# A nanobody against a helical face of a DUF86 protein

The surface this nanobody covers belongs to a DUF86 domain-containing protein from a Phycisphaerales bacterium. It is mostly helical, with a short loop at one edge, and it mixes nonpolar side chains with polar and charged ones.

Target sequence: MPHKRDDIVILADMLAFAQEVVEFVDGKSWDEYESDTQLRRAVERSVELIGEAARRISREFENSHPDIPWNKIIVQRHRLAHEYDVLDDGIIWSVAIKYVPELITQITPIIDQHTKKSDSTH

Starting nanobody: QVQLQESGGGLVQAGGSLRLSCAASGNISSLSVMGWYRQAPGKEREFVAGITSNGPFYADSVKGRFTISRDNAKNTVYLQMNSLKPEDTAVYYCAAVGKKKPKNYWGQGTQVTVSS

This is the structural model for those sequences.
Amino acid sequence: MPHKRDDIVILADMLAFAQEVVEFVDGKSWDEYESDTQLRRAVERSVELIGEAARRISREFENSHPDIPWNKIIVQRHRLAHEYDVLDDGIIWSVAIKYVPELITQITPIIDQHTKKSDSTH
Amino acid sequence: QVQLQESGGGLVQAGGSLRLSCAASGNISSLSVMGWYRQAPGKEREFVAGITSNGPFYADSVKGRFTISRDNAKNTVYLQMNSLKPEDTAVYYCAAVGKKKPKNYWGQGTQVTVSS
């Protein structure tokens, strides 16, 4: 399998999980999030999956896209997977409403560029 | 299908202001994030500002100078650009990201030129 094709597939997975986060918190306030255990678990899981996918991105790809905060994404996944008893709901909420939408805007053009290249559209 | 129509670009002197508009039409309920990107000559397209139902977010280079807002009744997103600098010169693109994985939408772009 070509190296670049694998990274684009991983980015598509990250985008799908990121879009889940945006959908889950759409129209929600902090108070609603804090009081809704089911919502918190859904968001936490999708944020964890973003980071799990990000760990699989090649180092070459990471180096060519330094504006994406790869280390922060991977560290957040580690905390969700291994440090659940010290999770800060406010931090996860901030990830969901600010950093995940930012990530979507960072990765979407990369995926779009790759798709249009295969169509030979100039 | 979603269509995006930008307006409001033009020529402005450094320190001046412009307001860009992006009207969305079609199946707008399928969108998750709306925002603005820009592309300067010889550079890659870069993110400027975005907005969700939870609020706005910005690239570091424009924080404090640009404000994105949304009029839900008109399905229109605005970019108020203040304290413009020559390095803000670019084609500005409205963008929207669909809720389904492979779909994103782009406007045609509007030129913003900031002269010294």
């Amino acid at each position: 399998m070509p190296h670049k094709r694998d990274d684009i597939v991983i980015l598509a997975d990250m985008l799908a999980f990121a879009q889940e986060v945006v959908e889950f918190v759409d129209g929600k306030s902090w108070d609603e999030y804090e009081s809704d255990t089911q919502l918190r678990r859904a968001v936490e899981r999708s944020v964890e999956l973003i980071g799990e996918a990000a760990r699989r991105i090649s180092r070459e790809f990471e180096n060519s896209h330094p504006d994406i905060p790869w280390n922060k994404i991977i560290v957040q996944r580690h905390r969700l997977a291994h440090e659940y008893d010290v999770l800060d709901d406010g931090i996860i909420w901030s990830v969901a409403i600010k950093y995940v939408p930012e990530l979507i805007t960072q990765i979407t053009p990369i995926i779009d560029q790759h798709t249009k290249k295969s169509d030979s559209t100039h | 299908q979603v269509q995006l129509q930008e307006s409001g670009g033009g020529l402005v002197q450094a320190g001046g202001s412009l307001r860009l508009s992006c009207a969305a039409s079609g199946n707008i309920s399928s969108l998750s994030v709306m925002g603005w990107y820009r592309q300067a000559p010889g550079k890659e397209r870069e993110f400027v500002a975005g907005i969700t139902s939870n609020g706005p977010f910005y690239a570091d280079s424009v924080k404090g100078r640009f404000t994105i807002s949304r009029d839900n009744a008109k399905n229109t997103v605005y970019l108020q650009m203040n304290s413009l600098k020559p390095e803000d010169t670019a084609v500005y693109y409205c963008a929207a990201v669909g809720k389904k994985k492979p779909k994103n939408y782009w406007g045609q772009g509007t030129q913003v030129t900031v002269s010294s």

Nothing here is measured: every structure and every effect on binding is a computed prediction. Residues are numbered sequentially along each chain, not by an antibody scheme.

In the starting model, the binder's CDR2 loop meets target residues Val25 to Lys28, along with Ile97 and Pro101. CDR1 touches target Ile104, framework residues rest on target Thr105 and Pro109, and CDR3 reaches from target Gln19 to Asp112. Each round changes the current lead, meaning the best design so far.

## CDR2 and the flanking helix contacts

Q: In round 1, would the F57S and N104L variant be predicted to bind less well than the starting design?

A: Yes, much weaker binding is predicted. Binder Phe57 originally lies across target Pro101, Glu102 and Thr105, while binder Asn104 hydrogen-bonds to target Asp112. Serine offers little packing surface and leucine's side chain cannot make that bond, but the variant has no reliable placement to show which matters. Neither change is kept.

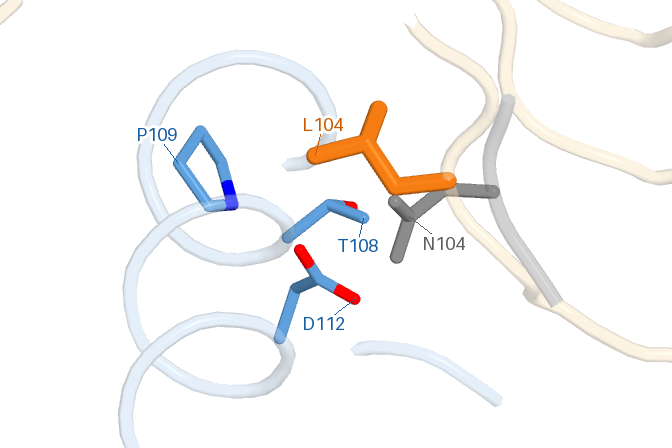
N104L is shown with the old side chain in gray, the new one in orange, and target Thr108, Pro109 and Asp112 in blue. These views use one predicted model apiece and draw its polar contacts as dashes; the text follows the consensus of the predictions, so the two can differ.

Q: Hypothetically, would N54R and Y58I in round 2 make this binder worse or better?

A: Far worse, by prediction, so both are dropped. Binder Asn54 hydrogen-bonds to the backbone of target Val25 and Lys28, whereas binder Tyr58 has no consistent partner. A long arginine may fit poorly against that loop, although the variant's position is too uncertain to tell.

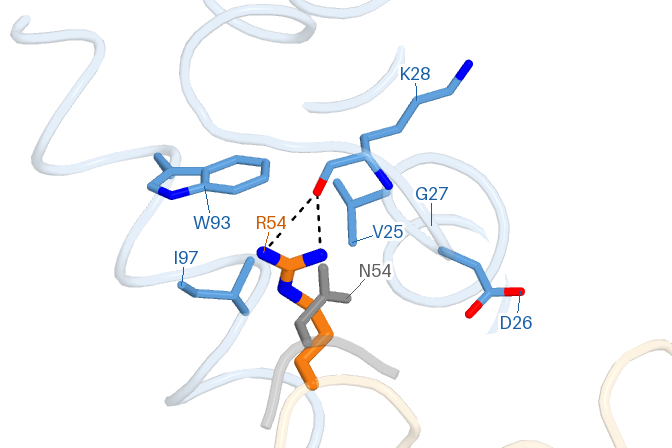
N54R is shown with target Val25 to Lys28, Trp93 and Ile97.

Q: If the current lead acquires S53Y and N54K in round 3, which direction would predicted binding move?

A: Sharply downward, the prediction says, and the lead stays. Binder Ser53 hydrogen-bonds to target Asp26 and the Gly27 backbone, beside the bonds from binder Asn54. With both residues enlarged, no dependable complex emerges, perhaps because this turn can no longer approach the target loop closely.

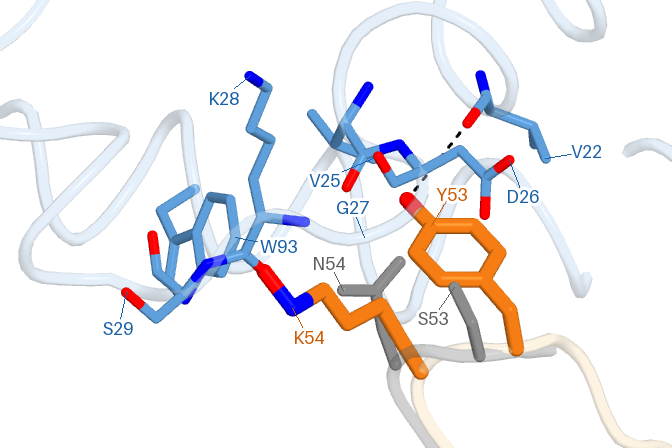
S53Y and N54K are shown with target Val22, Val25 to Ser29, and Trp93.

Q: Would V33P and F57L in round 4 be predicted to give weaker binding?

A: Yes, far weaker binding is predicted, and the pair is discarded. In the lead, binder Val33 touches target Ile104 and binder Phe57 covers the same helix. Proline could distort CDR1 and leucine covers less than a ring, but without a trustworthy model neither can be singled out.

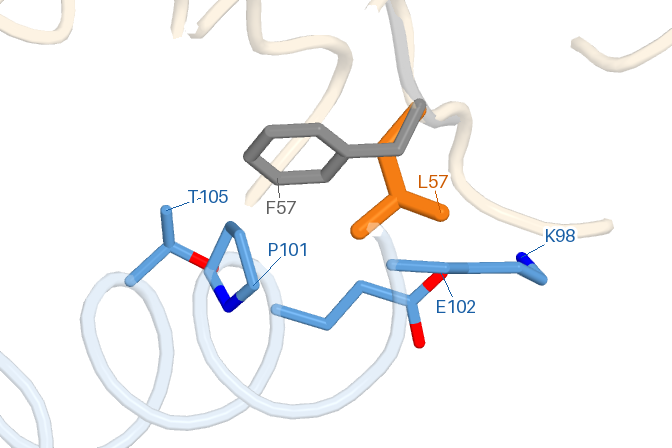
F57L is laid onto the earlier design's pose beside target Lys98, Pro101, Glu102 and Thr105.

## The helix from Pro101 to Asp112

Q: Would V33I and N104I, in round 5, make modelled binding worse or better?

A: Much better, as predicted, and this variant becomes the current lead. Binder Ile33 reaches target Pro101 and Thr105 as well as target Ile104. Binder Ile104 trades the hydrogen bond to target Asp112 for packing against Thr108, Pro109 and Asp112.

Elsewhere, binder Asn54 gains contact with target Val25, and binder Pro102 with target Ile111. Binder Trp106 loses its bond to target Asp112, and binder Lys103 approaches the like-charged target Lys116. Broader nonpolar contact seems to outweigh these costs, though the two changes cannot be credited separately.

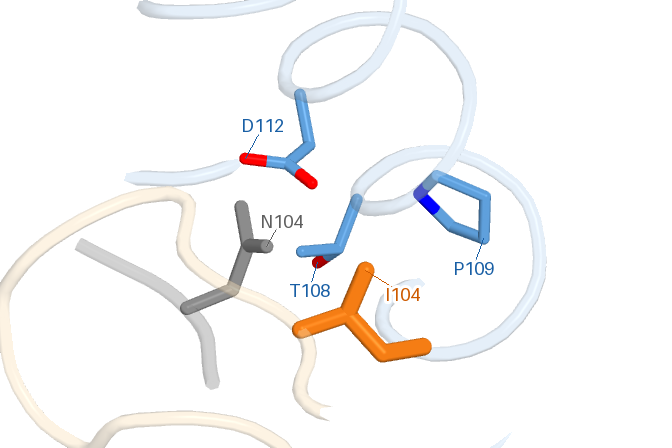
N104I is shown with target Thr108, Pro109 and Asp112.

Q: Suppose the current lead takes on I33R and K99N in round 6. Where would computed binding go?

A: Steeply downward in the prediction, so neither stays. Binder Ile33 sits on target Pro101, Ile104 and Thr105, while binder Lys99 only grazes target Gln19. The variant finds no convincing position. Burying arginine against that uncharged patch is a plausible cause, but K99N may contribute.

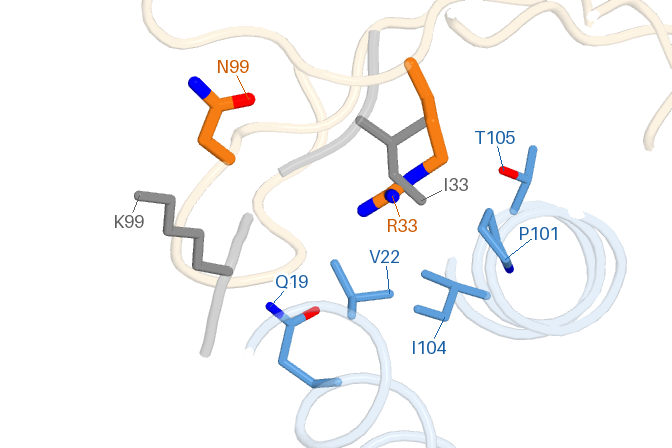
I33R and K99N are shown with target Gln19, Val22, Pro101, Ile104 and Thr105.

Q: In round 7, would the V97I variant be expected to bind less well than the current lead?

A: No, better binding is predicted, and V97I is carried forward. Binder Val97 touches target Thr108, and isoleucine extends that contact to target Ile104 and Thr105. Binder Lys103 also ceases to sit near target Lys116. This change stands alone, so it earns the credit, probably because its extra carbon fills space against the helix.

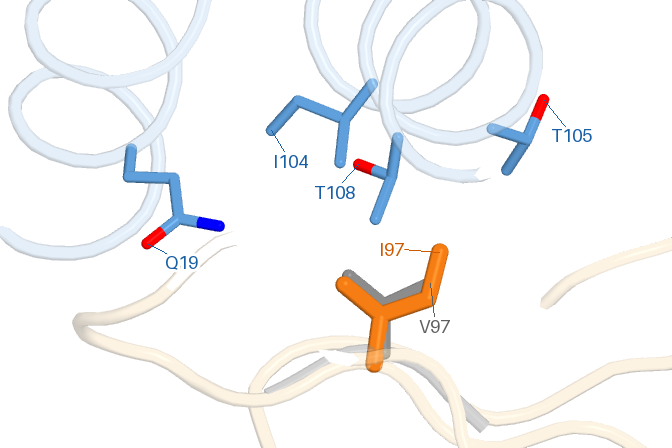
V97I is shown with target Gln19, Ile104, Thr105 and Thr108.

Q: Hypothetically, would F57K and P102Y in round 8 hurt or help?

A: They are predicted to hurt badly and are left behind. Binder Phe57 covers target Pro101, Glu102 and Thr105, and binder Pro102 rests on target Leu15 and Ile111. The variant cannot be placed with confidence. Lysine may replace the ring's packing poorly despite the nearby glutamate, and tyrosine may also disturb CDR3.

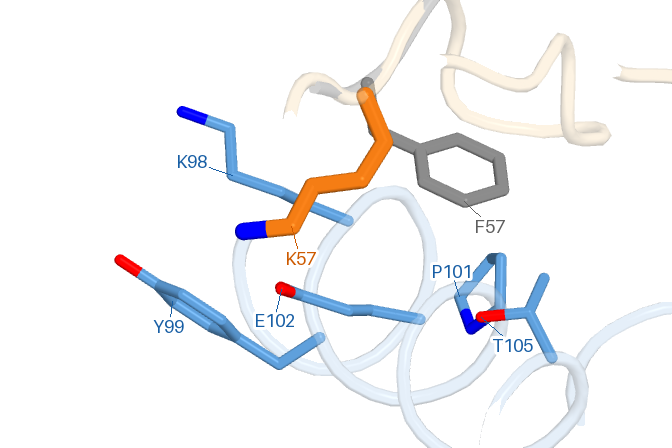
F57K is laid onto the earlier design's pose beside target Lys98, Tyr99, Pro101, Glu102 and Thr105.

## Around Gln19, Glu23 and Val25

Q: If round 9 gives the current lead N54V and K100R, which way would binding be expected to move?

A: Probably nowhere; predicted binding stays flat and the lead is unchanged. Binder Val54 gives up asparagine's bonds to the target backbone but lies against target Val25, Trp93 and Ile97. Binder Arg100 forms a salt bridge with target Glu23, where lysine only brushes Gln19. These gains may offset the lost bonds.

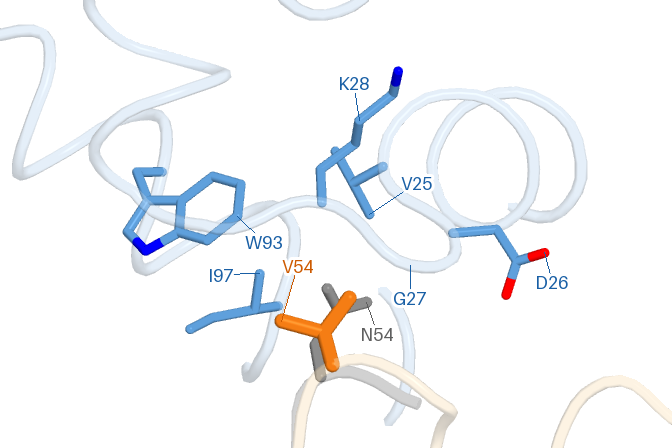
N54V is shown with target Val25 to Lys28, Trp93 and Ile97.

Q: Would G98P and K103V be expected to weaken binding in round 10?

A: No, stronger binding is expected, and both join the current lead. Their own contacts explain little: binder residue 98 keeps its backbone bond to target Gln19, and residue 103 still skims target Thr108 and Asp112. Between them, however, binder Lys100 gains a salt bridge to target Glu23, and binder Lys101 a backbone bond to target Gln19. Proline and valine both restrict the backbone, so they may hold CDR3 in a useful shape.

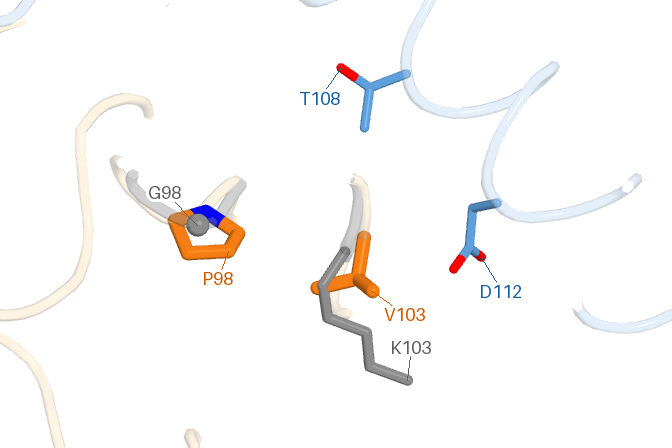
G98P and K103V are shown with target Thr108 and Asp112.

## The CDR2 and CDR3 edges

Q: Would F57L and V103M, in round 11, make the binder worse or better?

A: Neither, by prediction, and they are not adopted. Binder Leu57 retains only target Pro101 among the ring's partners, and binder Met103 remains as peripheral as valine. Binder Ile104 gains packing on target Thr108 and backbone bonds to Asp112 and Lys116, while binder Asn54 and Ile97 lose some packing. Leucine's acceptability here casts suspicion on V33P in round 4, although the surrounding sequence differs.

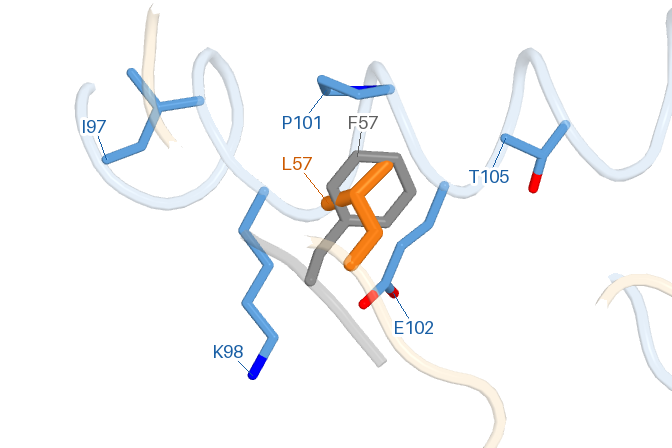
F57L is shown with target Ile97, Lys98, Pro101, Glu102 and Thr105.

Q: With S53G added in round 12, which direction would modelled binding take?

A: It stays about level in the prediction, so serine remains. Binder Gly53 loses the bond to target Gly27 but holds target Asp26 through its own backbone. The serine hydroxyl therefore appears dispensable.

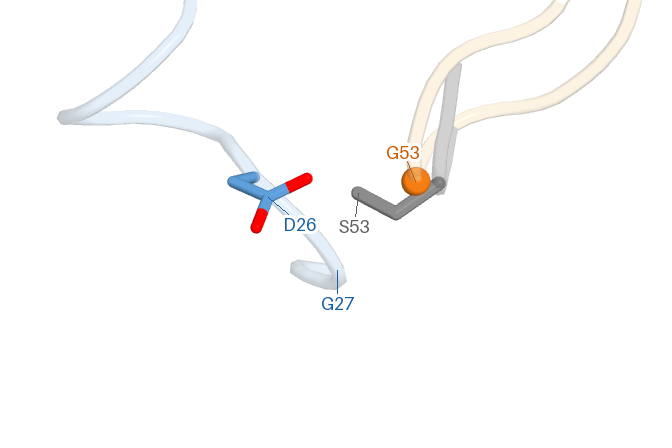
S53G is shown with target Asp26 and Gly27.

Q: In round 13, would poorer binding be expected from Y58L and P102F?

A: No, comparable binding is expected, and the current lead stands. Binder residue 58 hardly reaches target Glu102 either way. Binder Phe102 turns proline's glancing contacts into packing on target Ala12, Leu15, Ala16 and Ile111, and binder Lys100 adds a backbone bond to target Gln19. The contacts do not explain why this brings no gain.

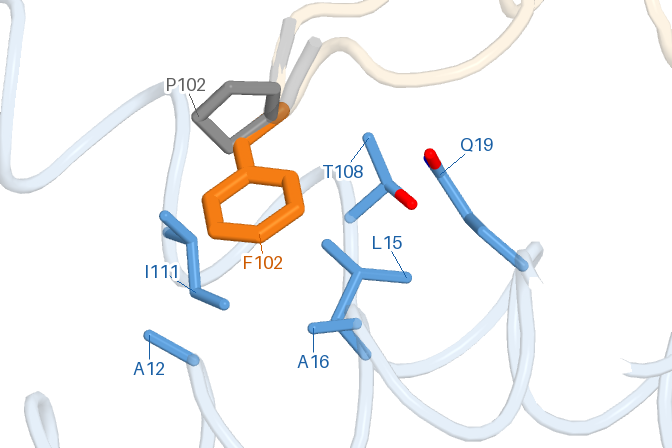
P102F is shown with target Ala12, Leu15, Ala16, Gln19, Thr108 and Ile111.

Q: Hypothetically, would K99N and I104H in round 14 be worse for predicted binding or better?

A: Far worse, as modelled, and both are dropped. Binder residue 99 loses its faint touch on target Gln19. Binder His104 meets target Thr108 instead of Pro109 and Asp112. Binder Ile33 and Ile97 also lose target Thr105, and binder Asn54 stops packing on target Val25. The interface seems to loosen broadly, but either change could be responsible.

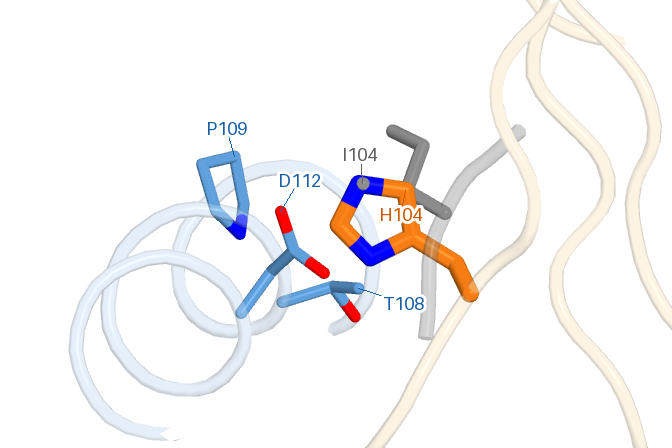
I104H is shown with target Thr108, Pro109 and Asp112.

Q: If the current lead acquires S53N in round 15, where would computed binding move?

A: Probably nowhere, according to the prediction, so the change is not kept. Binder Asn53 hydrogen-bonds to target Asp26 and rests against it, but lacks serine's bond to target Gly27. As with glycine, a compact residue that engages Asp26 seems sufficient.

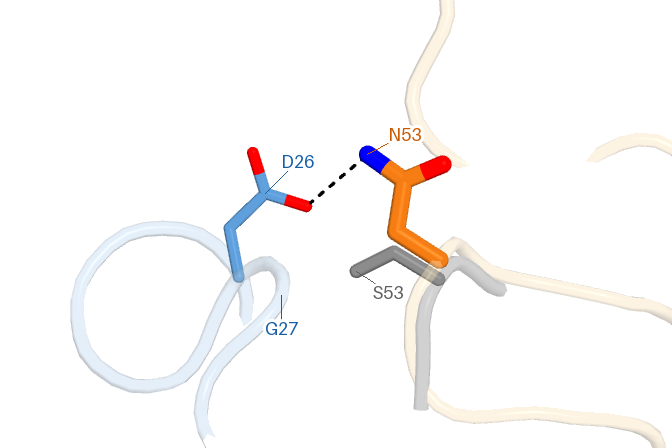
S53N is shown with target Asp26 and Gly27.

Q: Would the T52Y and I104W variant of round 16 be expected to bind less well?

A: Yes, much weaker binding is predicted, and the lead holds. Where binder Thr52 touches target Pro101, tyrosine adds target Val22 and Ile97 and bonds to the latter's backbone. Binder Trp104 leaves target Pro109, packs against Thr108, Ile111 and Asp112, and bonds to Asp112. These richer contacts do not explain the drop; one or both large rings may strain the overall fit.

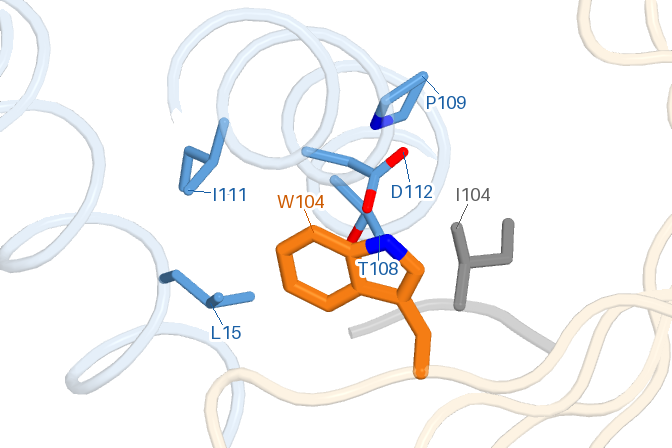
I104W is shown with target Leu15, Thr108, Pro109, Ile111 and Asp112.

## The whole interface

The best design is the lead from round 10, carrying V33I, V97I, G98P, K103V and N104I. Its interface is modelled with confidence, and it is predicted to bind far better than the start.

Final nanobody: QVQLQESGGGLVQAGGSLRLSCAASGNISSLSIMGWYRQAPGKEREFVAGITSNGPFYADSVKGRFTISRDNAKNTVYLQMNSLKPEDTAVYYCAAIPKKKPVIYWGQGTQVTVSS

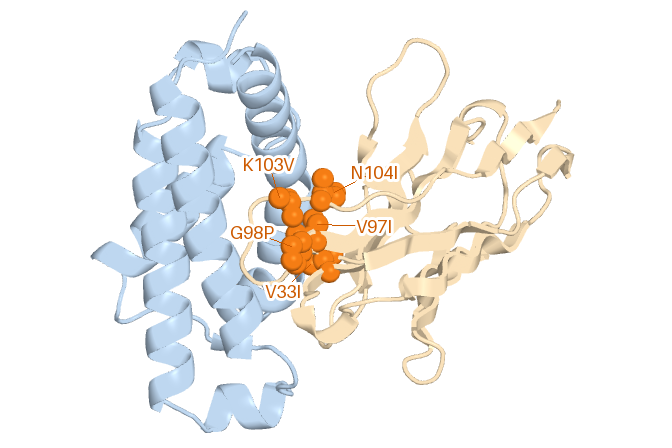
The final complex shows the target in pale blue and the binder in pale orange, with side chains that differ from the start as orange spheres.

The predictions favor medium-sized, branched nonpolar side chains along the target helix from Pro101 to Asp112. Isoleucine serves at binder positions 33, 97 and 104, though only the gain at 97 is isolated. Binder Tyr37, Phe47 and Phe57 complete the cover around target Thr105, with leucine tolerated at 57 in one pairing.

At the target loop, they favor compact binder residues: serine, glycine or asparagine at 53 to engage target Asp26, and asparagine at 54, or valine when accompanied by K100R. In CDR3 they favor Pro98 with Val103, backbone bonds to target Gln19, and a positive residue at 100 facing target Glu23.

They disfavor variants with proline or arginine at binder position 33, long positive side chains at 54, serine or lysine at 57, asparagine at 99, or aromatic rings at 52, 53 and 104. Each of these warnings comes from paired changes, so each is provisional. Overall, the predictions favor modest additions to existing packing over bulky side chains that simply touch more of the target.